# Fitting a nanobody to a CGNR zinc finger protein

The surface our binder covers takes in parts of two helices, a short strand and several loops, with hydrophobic side chains lying among charged ones. It belongs to a zinc finger CGNR domain-containing protein from Actinomycetes, possibly a single domain of it. The binder is a 115-residue nanobody. Every structure and binding effect here is a model's prediction, not an experimental finding.

Here is the target: MVTTPDEDVLLALLNTTPMVAGERTDVLADPARALAWLDRQSGAPGRDEDFEFLRATRDCLQQLISEGTGLAALAPALVGVSYRAAVGDNGITWELTLPTTRGVAARAVVAWDALERRSPGRIRPCENTAECSLFLIDHSKGNSARWCSMAGCGNRMKVRRHYERQRAAKCAD

And here is the starting nanobody: QVQLQESGGGLVQAGGSLRLSCAVSGITFAKAFMYWYRQAPGKQRELVAIIGRFGGKYYADSAKGRFTISRDNTKNTVYLQMDNLKPEDTAVYYCNALGGGKRYWGQGTQVTVSS

Folding the sequences together gives this model.
């Protein structure tokens, strides 16, 4: 399954609160870091994004994906969002019209809804909940991915289980 | 404690139908993602279908057009309607719930499709 550009924006937004040295941080809380983050996103988002609103929308999406609650709290991100029909080369196309200061927030909410309808359960928090605040989009055929990445938490958890097996085997001697 | 109890398996002739059920307790069912997997002897377990919290559905290629997943949140039950069954559908079918970041498995129910 291939991600869309807006699914990548959704995941990038969800992952703006990484754990650093055991503390949850927020990339979007600092204006310079928030602008740098925005500049890396696809779709050439305008630099007038309302970052306080974006942070609130992110928090709602994180809660919704993790706990299944707070769906109604997404409604403000959809104000001014519409689809406009156009005639393309191969039929009718539907173009998303986005508000200027809330375009990234709106794209993320719309992408989340499309993903949940088409591929339920694919977007999830990392299972290393004690040490990690990141999310994943599961591309596996079995919908069985556990970690935000193998390079990150996958390797960390593999190393931890190795040490735990060694300690358990030592106690069983 | 979380319990998943599958039922509805059995022996059926090719071309026939079965409806599997999985009753769930010990989690908030309405917030859970519900899955059906299957495992034939000597093969790896494979995903069959998923139903999400808000009714989104996914089917593996082997199930599309023949199987229908559904849920009844008032009965805490997920279903798999299997139509036009084939001998290659013979397997143990497992219910799986993802809730609160954890996965829970049922014991499985045997489906046998004779030619």
């Amino acid at each position: 399954m291939v991600t869309t550009p807006d699914e990548d924006v959704l995941l990038a937004l969800l992952n703006t609160t990484p754990m650093v040295a055991g503390e949850r941080t927020d990339v979007l809380a600092d204006p310079a870091r928030a602008l740098a983050w925005l500049d890396r996103q696809s779709g050439a988002p305008g630099r007038d994004e309302d970052f306080e609103f974006l942070r609130a929308t992110r928090d709602c999406l994180q809660q919704l994906i993790s706990e299944g609650t707070g769906l109604a709290a997404l409604a403000p991100a959809l104000v001014g969002v519409s689809y406009r029909a156009a005639v393309g080369d191969n039929g009718i196309t539907w173009e998303l019209t986005l508000p200027t200061t809330r375009g990234v927030a709106a794209r993320a909410v719309v992408a989340w809804d499309a993903l949940e309808r088409r591929s339920p359960g694919r977007i999830r928090p990392c299972e290393n909940t004690a040490e990690c605040s990141l999310f994943l989009i599961d591309h596996s055929k079995g919908n069985s991915a556990r970690w935000c990445s193998m390079a990150g938490c996958g390797n960390r958890m593999k190393v931890r289980r190795h040490y735990e097996r060694q300690r358990a085997a030592k106690c069983a001697d | 404690q979380v319990q998943l109890q599958e039922s509805g398996g059995g022996l059926v002739q090719a071309g026939g139908s079965l409806r599997l059920s999985c009753a769930v307790s010990g989690i908030t069912f309405a917030k859970a993602f519900m899955y059906w997997y299957r495992q034939a002897p000597g093969k790896q377990r494979e995903l069959v279908a998923i139903i999400g919290r808000f009714g989104g559905k996914y089917y593996a290629d082997s199930a599309k057009g023949r199987f229908t997943i559904s849920r009844d949140n008032t009965k805490n039950t997920v279903y798999l309607q299997m139509d036009n069954l084939k001998p290659e559908d013979t397997a143990v079918y497992y219910c799986n719930a993802l809730g609160g970041g954890k996965r829970y498995w049922g014991q499985g129910t045997q489906v046998t499709v004779s030619s």

Numbering runs sequentially along each chain, without an antibody scheme. At the outset, the binder's CDR2 lies against the target's helices, its CDR1 covers the loop around P120, its framework meets G142, and its CDR3 reaches R124 and N143. Each candidate is built from the best design so far and compared with it.

## 1. Positions 52 and 53

We begin in CDR2, with G to P at position 52 and R to Q at position 53. Predicted affinity falls sharply. The glycine grazes the target's P120, while the arginine hydrogen-bonds to the backbone of L64 and I65 and rests on G68. The candidate cannot be placed reliably. A constrained loop or lost hydrogen bonds could be responsible, and we keep neither substitution.

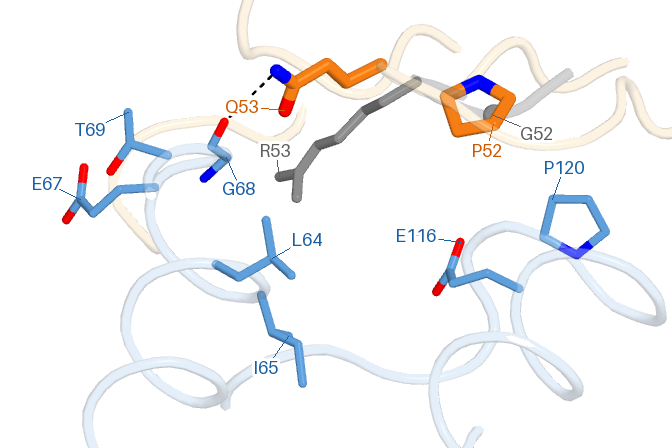
Substitutions at 52 and 53 near the target's L64, I65 and P120, with old side chains gray, new ones orange and target residues blue. These views use one predicted model apiece and draw its polar contacts as dashes; a bond that most other predictions lack is treated as absent in the text.

## 2. Position 103

In CDR3, R to E at position 103 is predicted to be very harmful. The arginine sits near the target's R124, so reversing its charge looks attractive. But it also hydrogen-bonds to the backbone of N143, and glutamate cannot act as a donor. That may outweigh any charge benefit, although no dependable pose emerges to check. Arginine stays.

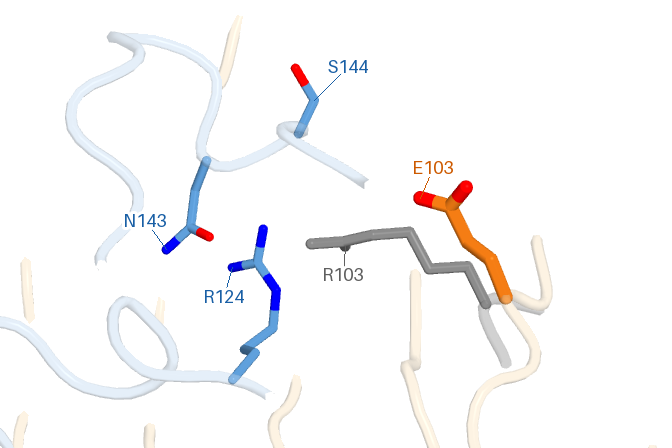
R to E at position 103, overlaid on the earlier pose beside the target's R124 and N143.

## 3. Positions 57 and 103

With K to D at position 57 and R to W at position 103, computed binding goes far down. The CDR2 lysine only brushes the target's R117, R118 and P120. Tryptophan may be unable to reproduce arginine's bond to N143, but the binding geometry is uncertain and the substitutions cannot be separated. Both are dropped.

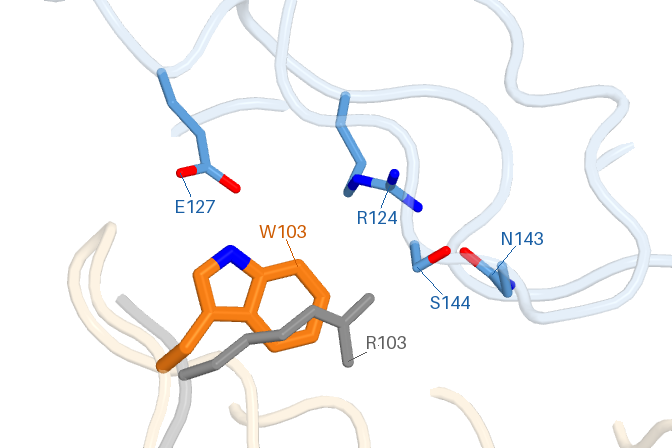
R to W at position 103, superimposed on the earlier pose near the target's R124, E127 and N143.

## 4. Position 52

Next comes G to K at position 52, and the predicted effect is strongly negative. The model finds no trustworthy placement. Glycine makes only slight contact with the target's P120, so its value probably lies in its small size or its backbone freedom. We retain it.

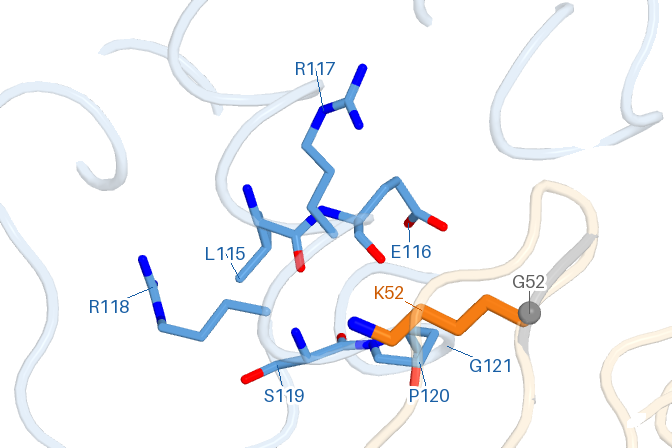
G to K at position 52, laid onto the earlier pose by the target's L115 through G121.

## 5. Position 101

For G to V at position 101, predicted affinity rises. Where this CDR3 glycine merely skims the target's E127, valine lies against P125, E127 and T129, plausibly covering surface that was left bare. Elsewhere, the binder's K57 gains a backbone-to-backbone hydrogen bond with the target's R117. This becomes the best design so far.

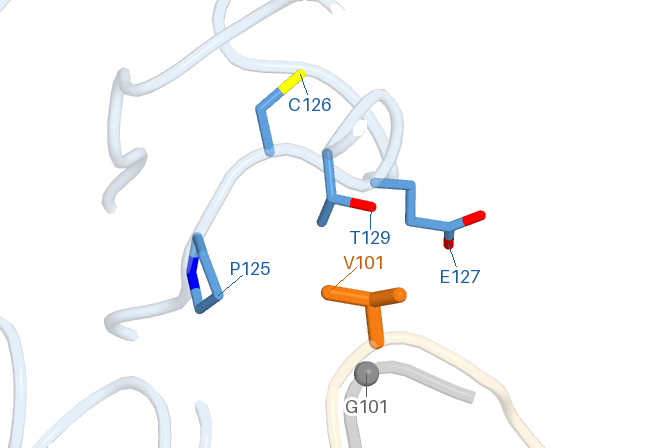
G to V at position 101, with the target's P125, E127 and T129.

## 6. Position 56

Back in CDR2, G to T at position 56 makes predicted affinity decrease steeply. The glycine lies lightly against the target's E116, R117 and P120, and with threonine the pose is no longer reliable. A side chain may crowd this spot or disturb the neighboring backbone bond. We keep glycine.

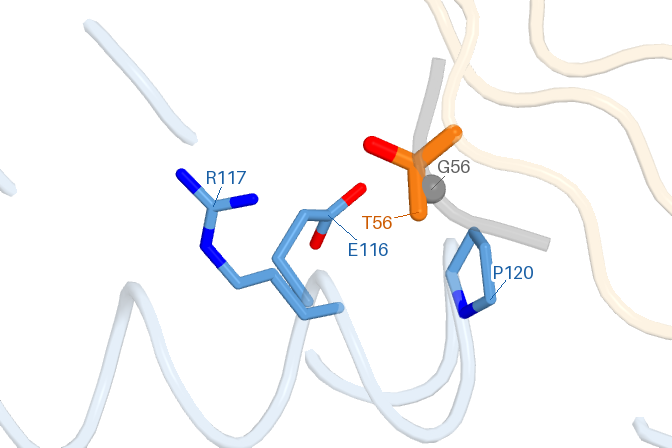
G to T at position 56, beside the target's E116, R117 and P120.

## 7. Positions 52 and 57

Pairing G to I at position 52 with K to D at position 57 is predicted to be severely harmful. No convincing complex forms, leaving the fate of the backbone bond to the target's R117 unknown. Every replacement of G52 has now fared badly, consistent with little room near E116 and P120. Aspartate's own effect is unresolved, and neither substitution is kept.

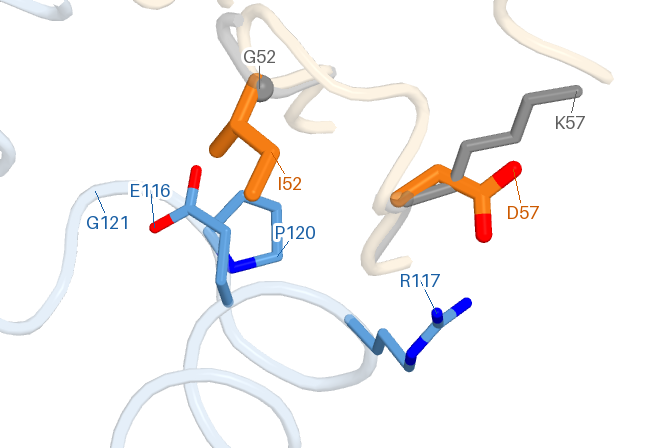
Substitutions at 52 and 57, overlaid on the earlier pose near the target's E116, R117 and P120.

## 8. Position 99

With G to R at position 99, computed binding goes up. This CDR3 glycine has no stable partner, whereas arginine forms a salt bridge with the target's E67. The binder's K31 also settles against the target's T69. Either contact could contribute, as could a less flexible loop. We carry the arginine forward.

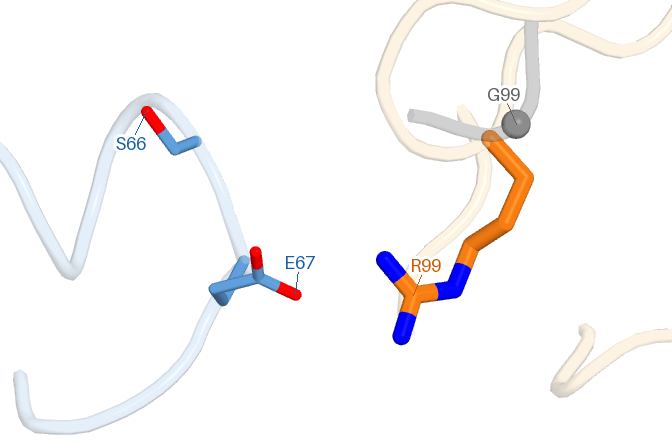
G to R at position 99, with the target's S66 and E67.

## 9. Positions 33 and 54

Now we make F to R at position 33 and F to M at position 54. Predicted affinity falls a long way. In CDR1, arginine gains a salt bridge to the target's E116 and still touches G121, but loses P120. In CDR2, methionine reaches W112 and E116 while giving up L64 and L71. The salt bridge seemingly cannot repay the lost hydrophobic packing, so both substitutions are discarded.

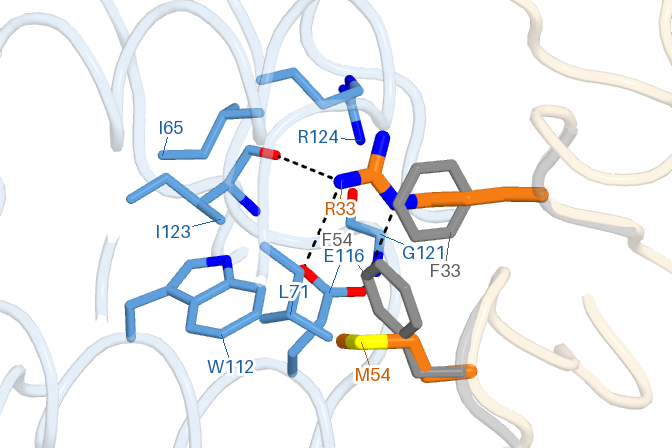
Substitutions at 33 and 54, near the target's L71, W112, E116 and G121.

## 10. Positions 33 and 58

Together, F to Y at position 33 and Y to E at position 58 are predicted to be helpful. Tyrosine preserves the ring's packing on the target's E116, P120 and G121 and adds a hydrogen bond to E116. The CDR2 glutamate trades contact with P120 for a salt bridge to R122, and the binder's F54 now touches E116 too. Both substitutions make chemical sense, and they go forward with shared credit.

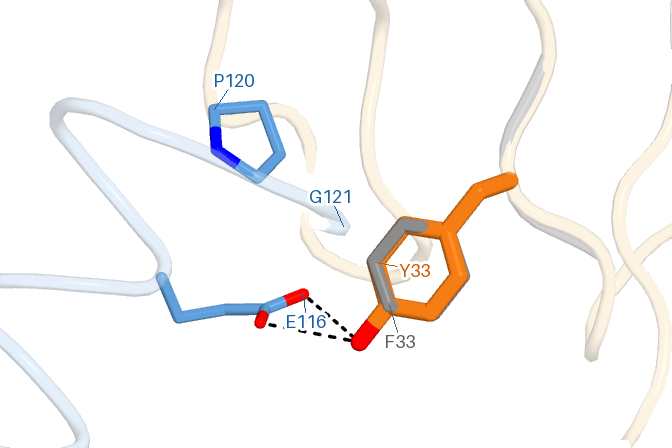
F to Y at position 33, against the target's E116, P120 and G121.

## 11. Positions 54 and 101

When we combine F to V at position 54 with V to N at position 101, predicted affinity decreases. Valine has no lasting hold on the target's L64, L71, W112 or E116. The binder's R53 loses I65 and G68, and its K57 loses R117, suggesting a loosened CDR2. Asparagine keeps P125 and bonds to the backbone of C126, but leaves E127 and T129. We keep neither.

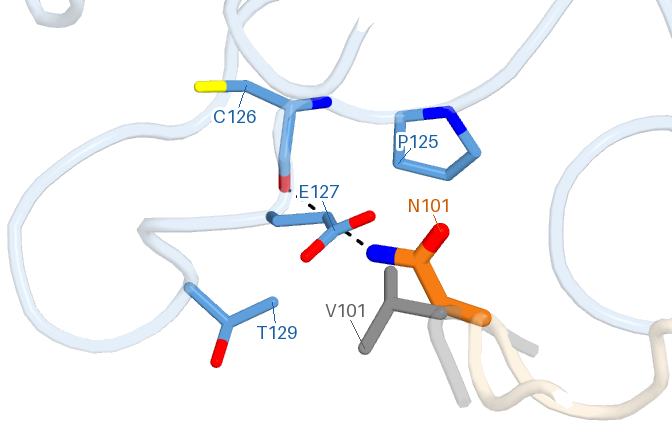
V to N at position 101, with the target's P125, C126, E127 and T129.

## 12. Position 56

For G to L at position 56, computed binding goes down sharply. Leucine does lean on the target's R117, and the binder's E58 picks up S119 and P120. However, K57 loses its backbone bond, and F54 slips off the target's L64 and E116. As with threonine, added bulk probably upsets the fit of CDR2. Glycine remains.

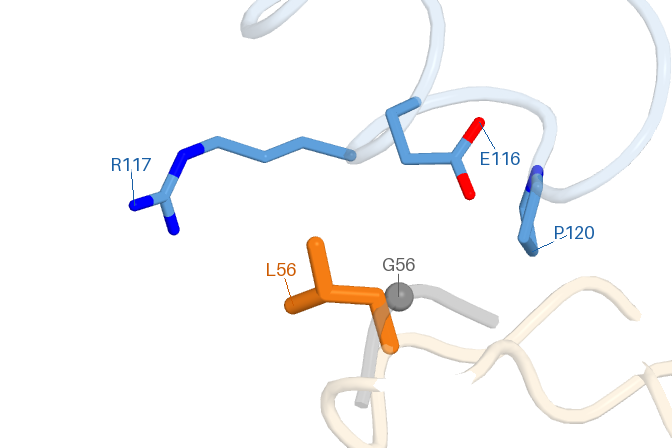
G to L at position 56, near the target's E116, R117 and P120.

## 13. Positions 50 and 98

We take I to V at position 50 with L to R at position 98, and predicted affinity increases. In CDR2, valine keeps the target's P120 but releases N143. In CDR3, arginine packs against R124 as leucine did and adds a hydrogen bond to the backbone of G121, which may offset the like charges. The binder's F54 loses E116. Both substitutions enter the best design so far, their separate effects unknown.

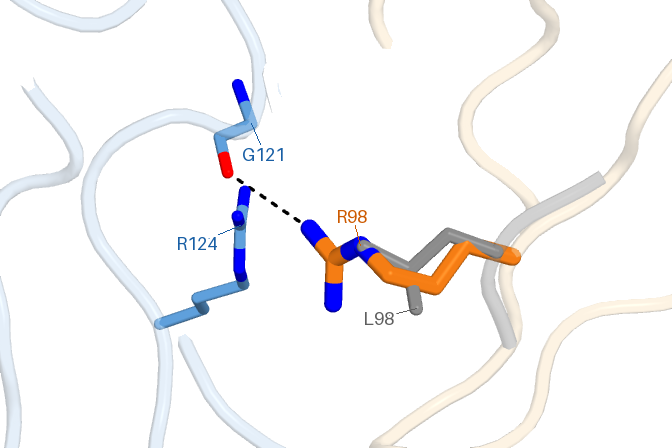
L to R at position 98, with the target's G121 and R124.

## 14. Position 99

R to N at position 99 is predicted to be harmless, with no clear gain either. The salt bridge to the target's E67 disappears, and asparagine finds no steady replacement. That bridge apparently contributes little, perhaps because water competes for both charges. We stay with arginine.

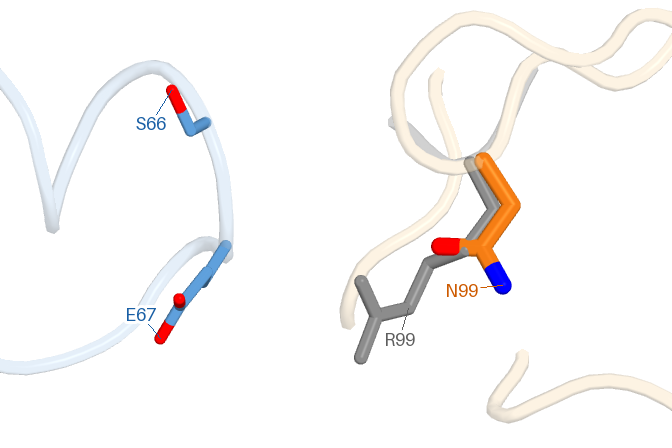
R to N at position 99, beside the target's S66 and E67.

## 15. Positions 33 and 101

For Y to V at position 33 plus V to Y at position 101, the predicted effect is negative. Valine retains only the target's G121, losing P120 and the bond to E116, while tyrosine keeps P125 and T129 but not E127. CDR3 contacts shift too: R98 exchanges the target's G121 for E127 and N143, R99 leaves E67, and R103 moves away from R124. Losing the ring at 33 is a plausible but unisolated cause. Both substitutions are set aside.

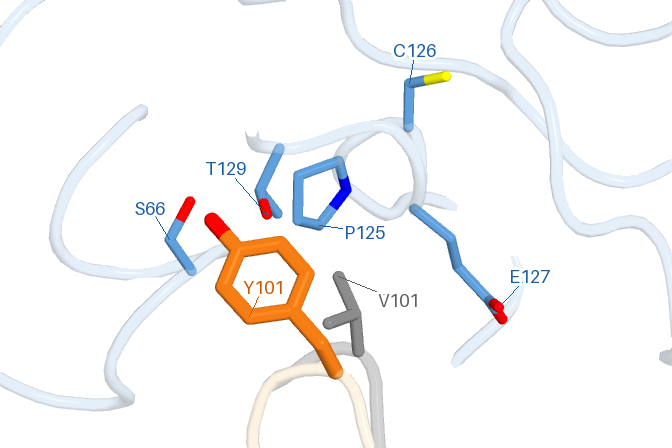
V to Y at position 101, near the target's P125, E127 and T129.

## 16. Positions 35 and 100

With Y to F at position 35 and G to S at position 100, predicted affinity is essentially unchanged. The CDR1 ring rests on the target's N143 with or without its hydroxyl. In CDR3, serine grazes S66 and E67, where glycine grazed S66 alone. Little changes at the interface, and neither substitution is adopted.

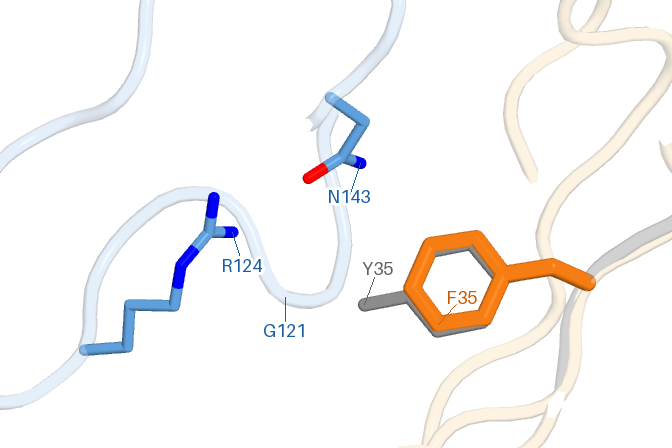
Y to F at position 35, with the target's G121, R124 and N143.

## 17. Position 99

After R to H at position 99, computed binding holds about level. Histidine, like asparagine, gives up the target's E67 without finding another partner. The earlier gain may therefore come from replacing a flexible glycine, though the contacts cannot establish that. Arginine is retained.

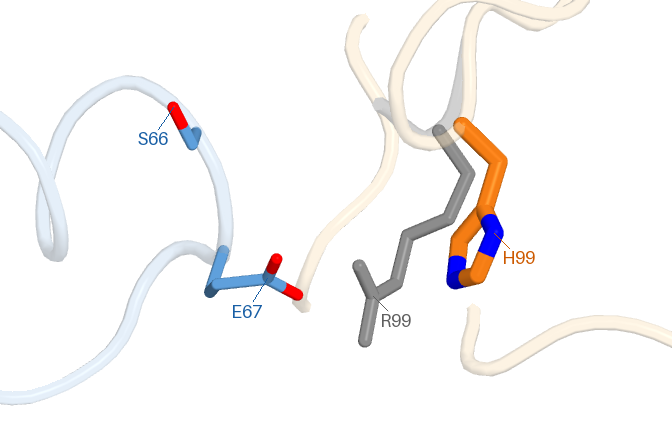
R to H at position 99, near the target's S66 and E67.

## What this target wants

The overall best is candidate 13, with a confidently modelled interface and predicted binding far above the start. It carries Y33, V50, E58, R98, R99 and V101.

Its sequence is: QVQLQESGGGLVQAGGSLRLSCAVSGITFAKAYMYWYRQAPGKQRELVAVIGRFGGKEYADSAKGRFTISRDNTKNTVYLQMDNLKPEDTAVYYCNARRGVKRYWGQGTQVTVSS

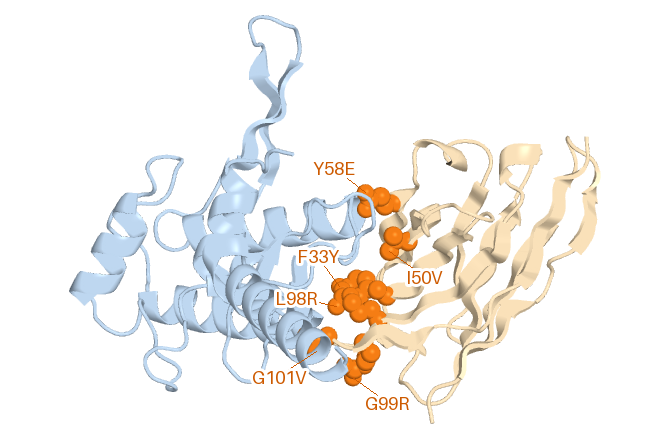
The final complex, with the target pale blue, the binder pale orange and side chains changed from the start as orange spheres.

The predictions favor aromatic rings at two binder positions: F54 against the target's L64, L71 and W112, and Y33 over P120 and G121, bonding to E116. They also favor the compact, hydrophobic V101 against P125, E127 and T129.

Around these, the favored design bonds to the target's backbone through Y37, R53, K57, R98 and R103, and pairs its E58 with the target's R122. The substitutions at 33 and 58 are supported only as a pair, as are those at 50 and 98. Position 99 accepts arginine, asparagine or histidine.

The predictions argue against adding side chains at G52 or G56, reversing the charge of R103, or giving up aromatic packing, even for a new salt bridge.